Substitutions in a Minibinder for an Imm33-like Domain-Containing Protein

The target is an Imm33-like domain-containing protein, or possibly one domain of it.

Target sequence: MNERQRLICERYDLAPQAPEPMIALATGSLAQSPIYGTRVELPENGTISWFIHCGEHSTAVDFYQPLCTEHLLELLPEVIDYLYLPSGTRFIIDRDGHEDVWQDPE

Starting binder sequence: MRKYTAKEFLEIVTEELLKKFEGILELAKADLDKLDPSITVKIKEKYANDVIDVLQELGDKYNVEAIWFILQLSEDKIAINIGAIPLN

Modelled complex:
């Protein structure tokens, strides 16, 4: 966890949670805005908690792809600072510096 | 034991899943020539744990961590998106 990731968790008073080695990313959406992230609670034996897309969401079976978390540095660096936010987090960020981070209601 | 790439592992997974679930599983997509290879299969939800058991068994056999997430397609059908992380 780097300093920026720690500061984001601190800003929202949330305990940091390490991301899994892979996330789900809608790689076909990367040119769009804003950037949406949702971190679900892992199901039993689950392996991916982060679902990230840009712009309009789709329910297509192939909208998201599993992707090594470290590859986000090249593909979507804007989300790196947010990856330690815990399960239940949603964010909306845009490329102009606007940031909305919140927890899903139980 | 030699090391298997994510692509090689997912090729093995594809072959085994189509064999073991013949007539009930559909290979919906295979993106094997990418930096992060993946496959997507469709099946009735009631077989989800059977598919996951095969993924874990193959992962243990070839020393690869199988990665998946599930999307609900209808009341009784799902898609399973499958990736892989080779282990040392």
């Amino acid at each position: 966890m780097n300093e920026r990731q720690r500061l984001i968790c601190e800003r929202y008073d949330l305990a940091p949670q390490a991301p899994e080695p892979m996330i789900a990313l809608a790689t076909g959406s990367l040119a769009q805005s804003p950037i949406y992230g949702t971190r679900v609670e892992l199901p039993e034996n689950g392996t991916i908690s982060w679902f990230i897309h840009c712009g309009e969401h789709s329910t297509a079976v192939d909208f998201y792809q599993p992707l090594c978390t470290e590859h986000l540095l090249e593909l979507l660096p804007e989300v790196i600072d947010y990856l330690y936010l815990p399960s239940g987090t949603r964010f909306i960020i845009d490329r102009d510096g606007h940031e909305d981070v919140w927890q899903d209601p139980e | 034991m030699r090391k298997y790439t994510a692509k090689e592992f997912l090729e093995i997974v594809t072959e085994e899943l189509l064999k073991k679930f013949e007539g009930i599983l559909e290979l919906a997509k295979a993106d094997l020539d990418k930096l992060d290879p993946s496959i997507t299969v469709k099946i009735k939800e009631k077989y989800a744990n059977d598919v996951i058991d095969v993924l874990q068994e193959l992962g243990d056999k070839y020393n690869v961590e199988a990665i998946w997430f599930i999307l609900q397609l209808s009341e009784d059908k799902i898609a399973i998106n499958i990736g892989a992380i080779p282990l040392n």

All structures and effects described here come from computation, not from experiment.

The first mutant changes Phe69 to Trp and Leu71 to Val in the binder's third strand. Phe69 rests against the target's Ala24, Ile48, Phe51, Tyr64, Gln65 and Pro66, and Leu71 against its Val61. For this mutant, predicted binding deteriorates sharply. Both new residues keep the old partners, so the contacts do not explain the loss, although the larger Trp ring may fit poorly. The starting sequence remains the working design.

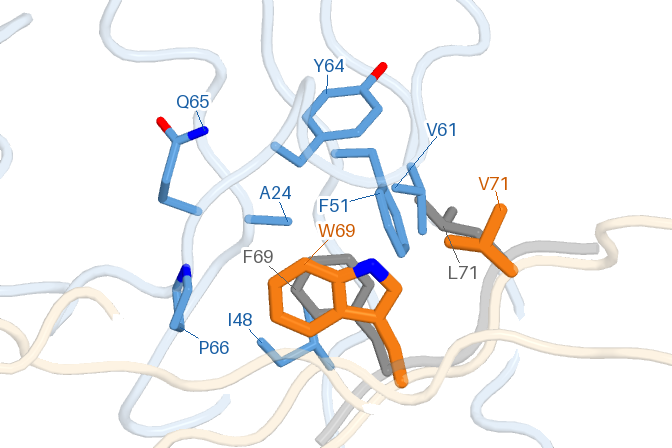
Phe69 to Trp and Leu71 to Val near target Phe51, Tyr64 and Val61, with old side chains gray, new ones orange and target residues blue. Dashes in these pictures mark polar contacts in a single prediction; the text follows the consensus of the predictions, so the two can differ.

Asp36 to Ser alters a binder loop residue that touches target Leu67, Cys68 and His71, hydrogen-bonding to His71 and the Cys68 backbone. Introduced into the working design, it produces a large predicted loss in binding. The mutant cannot be placed reliably on the target, so its contacts are unknown. Ser may be too short to supply the same bonds.

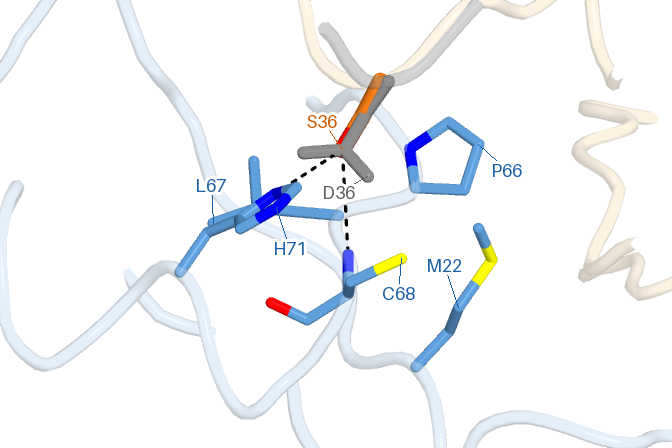
Asp36 to Ser, with target Leu67, Cys68 and His71.

Leu71 to Asn replaces a binder side chain lying against target Val61. It yields a binder expected to grip less firmly than the working design. Asn71 only grazes Val61, and its polar amide is probably a poor partner for that hydrocarbon side chain.

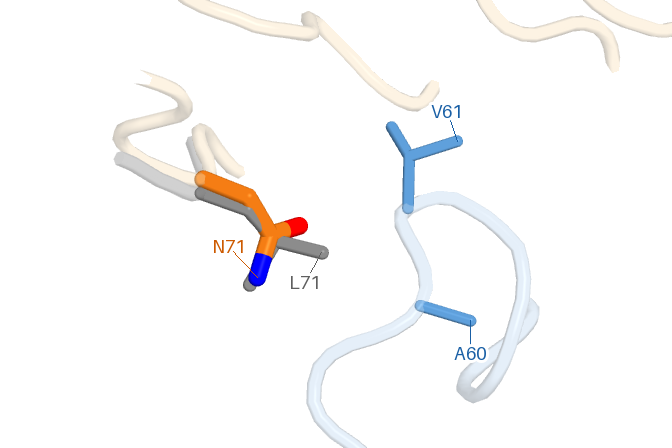
Leu71 to Asn, with target Ala60 and Val61.

The next mutant combines Leu35 to Arg, in the loop touching target His71, with Leu73 to Thr, in the third strand beside target Val61. Judged against the working design, its predicted hold is firmer. Arg35 adds a hydrogen bond to His71 and a salt bridge to target Glu74. Thr73 still meets Val61, and binder Asn81 gains a hydrogen bond to the Val61 backbone. The charge pairing is a plausible cause, but neither substitution is tested alone. Both enter the working design.

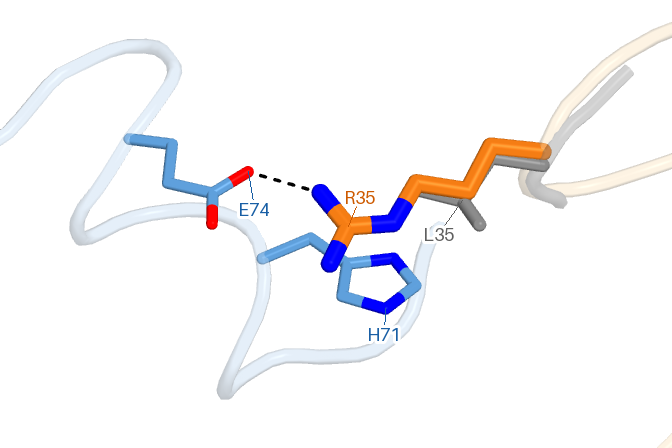
Leu35 to Arg, with target His71 and Glu74.

Phe69 to Met removes the binder's ring from the target patch around Ile48, Phe51 and Tyr64. The substitution severely compromises predicted affinity. Met69 keeps most of these neighbors but loses Ile48, suggesting that a flexible chain fills the space less well than a flat ring.

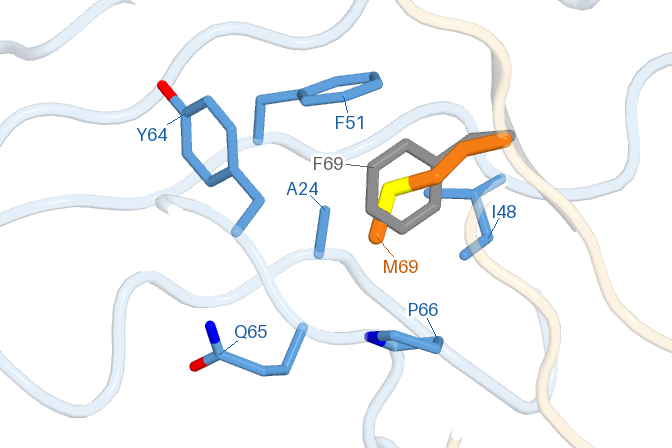
Phe69 to Met, with target Ile48, Phe51 and Tyr64.

Ile82 to Tyr changes a residue in the binder's fourth strand that only brushes target Pro66. For this mutant, binding probably persists much as before. Tyr82 is equally marginal, so its ring seems to add little. The working design keeps Ile82.

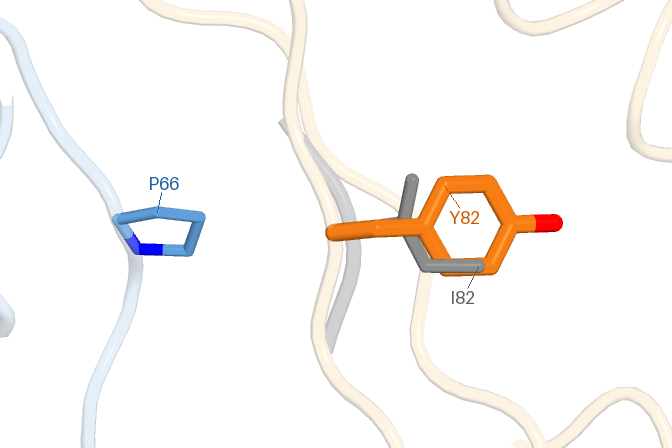
Ile82 to Tyr, with target Pro66.

Ile78 to Val shortens a side chain in the same strand that has no lasting contact with the target. It produces essentially no net change in computed binding. Val78 also stays clear of the target, which probably explains the tolerance. The substitution is not retained.

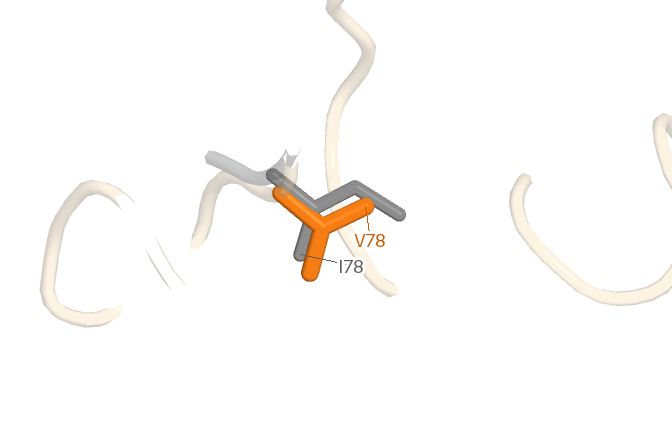
Ile78 to Val, with no target residue close enough to draw.

Thr40 to Ile, in the binder's second strand, replaces a residue touching target Val61. It yields a binder predicted to grip more firmly than the working design. Ile40 reaches both Val61 and target Asp62, although some contacts elsewhere lapse, including that of binder Thr73 with Val61. Exchanging a hydroxyl for a larger hydrocarbon group may cover this target loop better. Ile40 is carried forward.

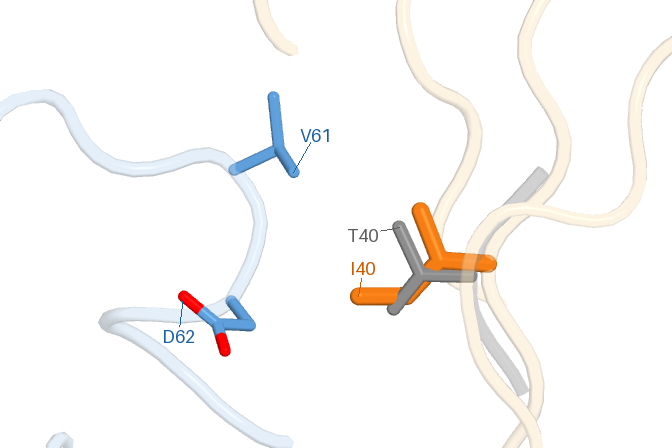
Thr40 to Ile, with target Val61 and Asp62.

Ala84 to Val enlarges a fourth-strand residue that just skims target Met22. Judged against the working design, the mutant's modelled hold is looser. Val84 hardly meets Met22 either, and the small contact gains elsewhere do not explain the decline.

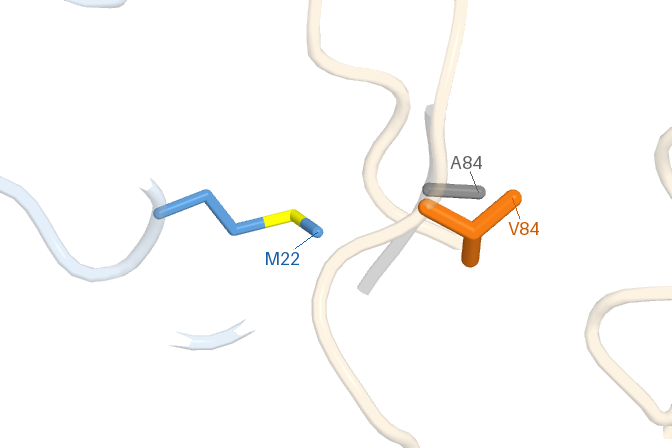
Ala84 to Val, with target Met22.

Asp36 to Ala removes the binder carboxylate at the position bonded to target His71 and the Cys68 backbone. The substitution greatly compromises predicted affinity. Ala36 forms neither bond and makes only glancing contact with target Pro66 and Leu67. Taken with the Ser mutant, this suggests that the site needs the reach and hydrogen-bond acceptors of Asp.

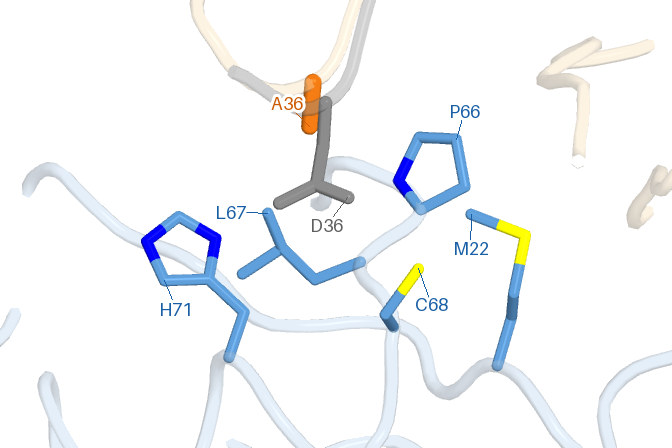
Asp36 to Ala, with target Pro66, Leu67, Cys68 and His71.

Arg35 to Lys is next paired with Phe69 to Ile. The binder's Arg35 engages target His71 and Glu74, while its Phe69 covers the patch around target Phe51. For this mutant, predicted binding deteriorates. Lys35 keeps the salt bridge but not the hydrogen bond to His71, and Ile69 loses target Tyr64 and Gln65. Either could matter, though the result agrees with a preference for Phe at position 69.

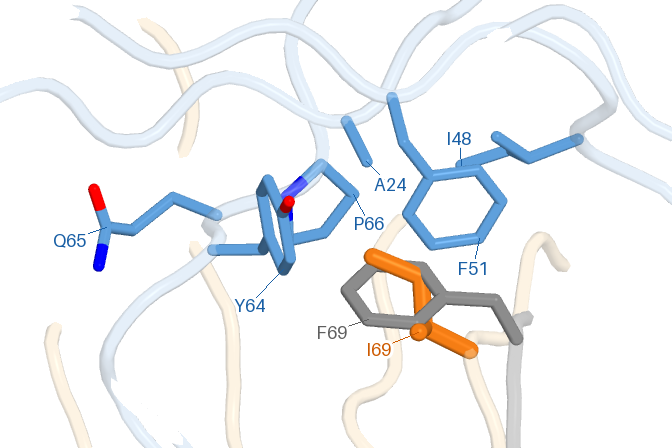
Phe69 to Ile, with target Phe51, Tyr64 and Gln65.

Another mutant joins Ile40 to Phe with Ile67 to Val. Binder Ile40 touches target Val61 and Asp62, and Ile67, in the third strand, touches target Met22, Thr47 and Ile48. Introduced into the working design, the pair produces a large computed loss in binding. Phe40 gives up Val61, Val67 gives up Ile48, and binder Lys29 rests less closely against Asp62. Too much bulk at one site or too little at the other could be responsible.

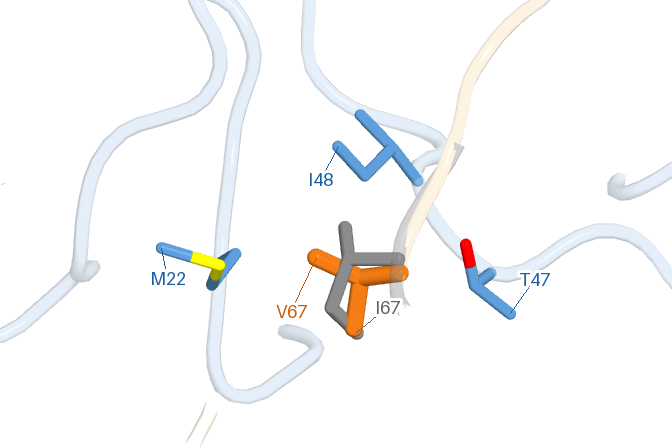
Ile67 to Val, with target Met22, Thr47 and Ile48.

Asn81 to Val alters a fourth-strand residue that now only grazes target Val61 and Tyr64. It yields a binder expected to grip about as firmly as the working design. Val81 settles against target Pro66, perhaps trading one modest interaction for another. Asn81 stays.

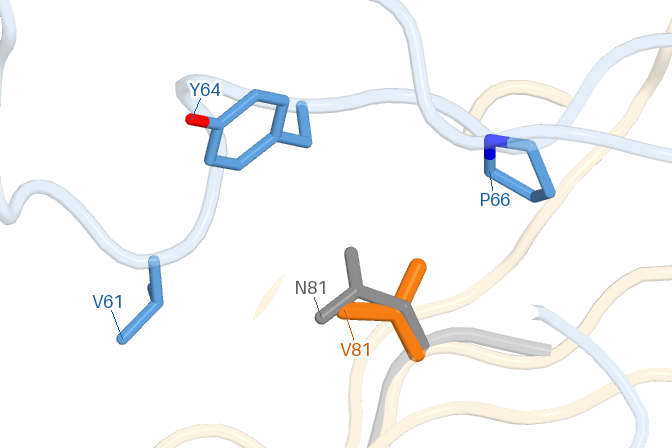
Asn81 to Val, with target Val61, Tyr64 and Pro66.

Gly83 to Leu adds a side chain where the same strand passes lightly over target Pro66. Judged against the working design, the predicted hold is far looser. Leu83 meets target Met22 and Pro66, but binder Asp36 loses its hydrogen bond to the Cys68 backbone, and binder Ile85 loses target Pro21. The added bulk may wedge the surfaces apart.

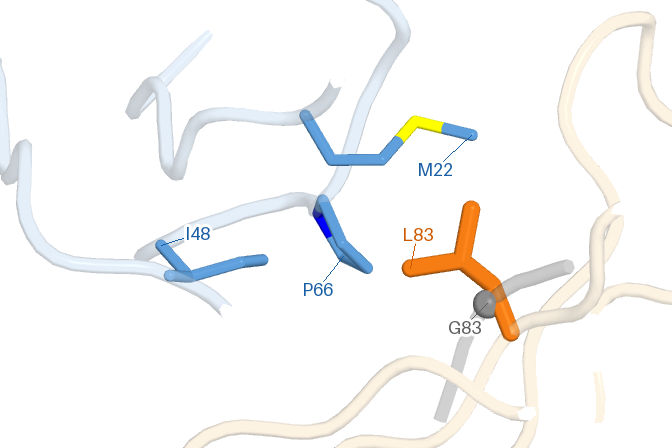
Gly83 to Leu, with target Met22, Ile48 and Pro66.

Arg35 to Met accompanies Ala79 to Leu. Binder Arg35 bonds to target His71 and Glu74, and Ala79, in the fourth strand, touches target Val61. The pair compromises predicted affinity. Met35 remains against His71 without the hydrogen bond or salt bridge, while Leu79 gains no new partner. Lost polar interactions or crowding near Val61 could account for the result.

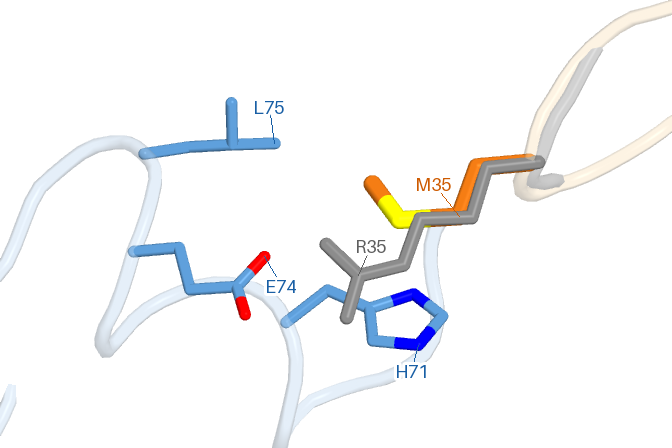
Arg35 to Met, with target His71, Glu74 and Leu75.

Ile67 to Phe places a ring at the binder position touching target Met22, Thr47 and Ile48. For this mutant, binding probably improves. Phe67 keeps those partners and extends to target Pro21. Binder Trp68 also gains a hydrogen bond to the backbone of target Asn45, and binder Ile85 reaches target Cys68. The ring seems to fill this largely nonpolar surface more completely, and it joins the working design.

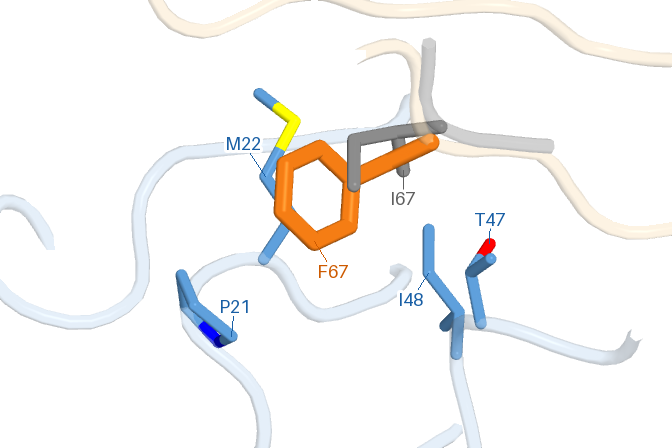
Ile67 to Phe, with target Pro21, Met22, Thr47 and Ile48.

Phe67 to Val is then combined with Ala79 to Asp. The binder's Phe67 spans target Pro21, Met22, Thr47 and Ile48, and its Ala79 adjoins target Val61. Together the substitutions produce a large predicted loss in binding. Val67 reaches neither Pro21 nor Ile48. Asp79 puts a charge beside Val61, from which binder Lys42 and Leu71 withdraw. Both changes look unfavorable, but their effects cannot be separated.

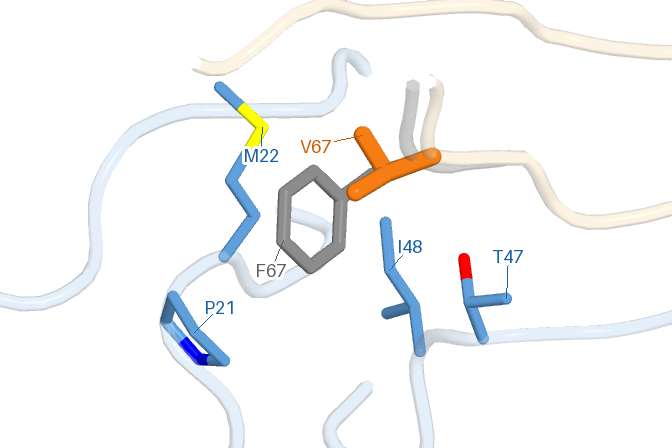
Phe67 to Val, with target Pro21, Met22, Thr47 and Ile48.

Arg35 to Thr is paired with Ser38 to Val. Binder Arg35 engages target His71 and Glu74, while Ser38, in the second strand, touches target Pro66. The resulting binder is predicted to grip about as firmly as the working design. Thr35 scarcely reaches His71 and makes no salt bridge, and Val38 stays against Pro66. Either the nonpolar Val offsets the loss or Arg35 matters less than its contacts suggest. Neither substitution is retained.

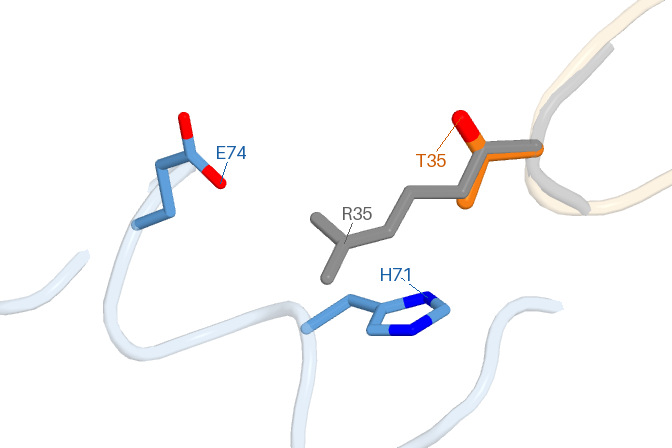
Arg35 to Thr, with target His71 and Glu74.

The best design overall carries Leu35 to Arg, Thr40 to Ile, Ile67 to Phe and Leu73 to Thr. It is predicted to bind far better than the starting design, and its interface is modelled with confidence.

Final binder sequence: MRKYTAKEFLEIVTEELLKKFEGILELAKADLDKRDPSIIVKIKEKYANDVIDVLQELGDKYNVEAFWFILQTSEDKIAINIGAIPLN

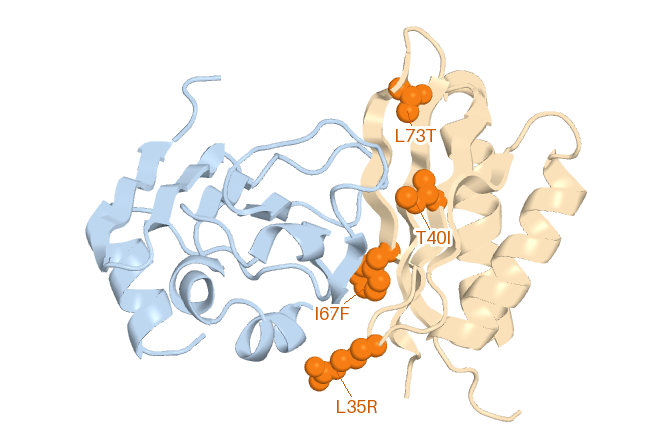
The final complex, with the target pale blue, the binder pale orange and side chains that differ from the start as orange spheres.

The predictions favor a binder with Phe69 over the target's Ile48, Phe51 and Tyr64, and Phe67 across its Pro21, Met22, Thr47 and Ile48. Between these rings, binder Trp68 hydrogen-bonds to target Asn45 and Thr47. Asp is favored at binder position 36, bonding to target His71 and the Cys68 backbone. Arg35 complements target His71 and Glu74 but may be replaceable. Around target Val61 and Asp62, the favored residues are nonpolar Ile40, Leu71 and Ala79, with Lys29 supplying a salt bridge to Asp62.

The predictions disfavor Ser or Ala at binder position 36, Met at 69, Asn at 71, and added bulk at 83 or 84. Trp or Ile at 69, Val at 67, Phe at 40, and Leu or Asp at 79 are also suspect, though each is tested only alongside another substitution. The changes tried at 78, 81 and 82 make little predicted difference.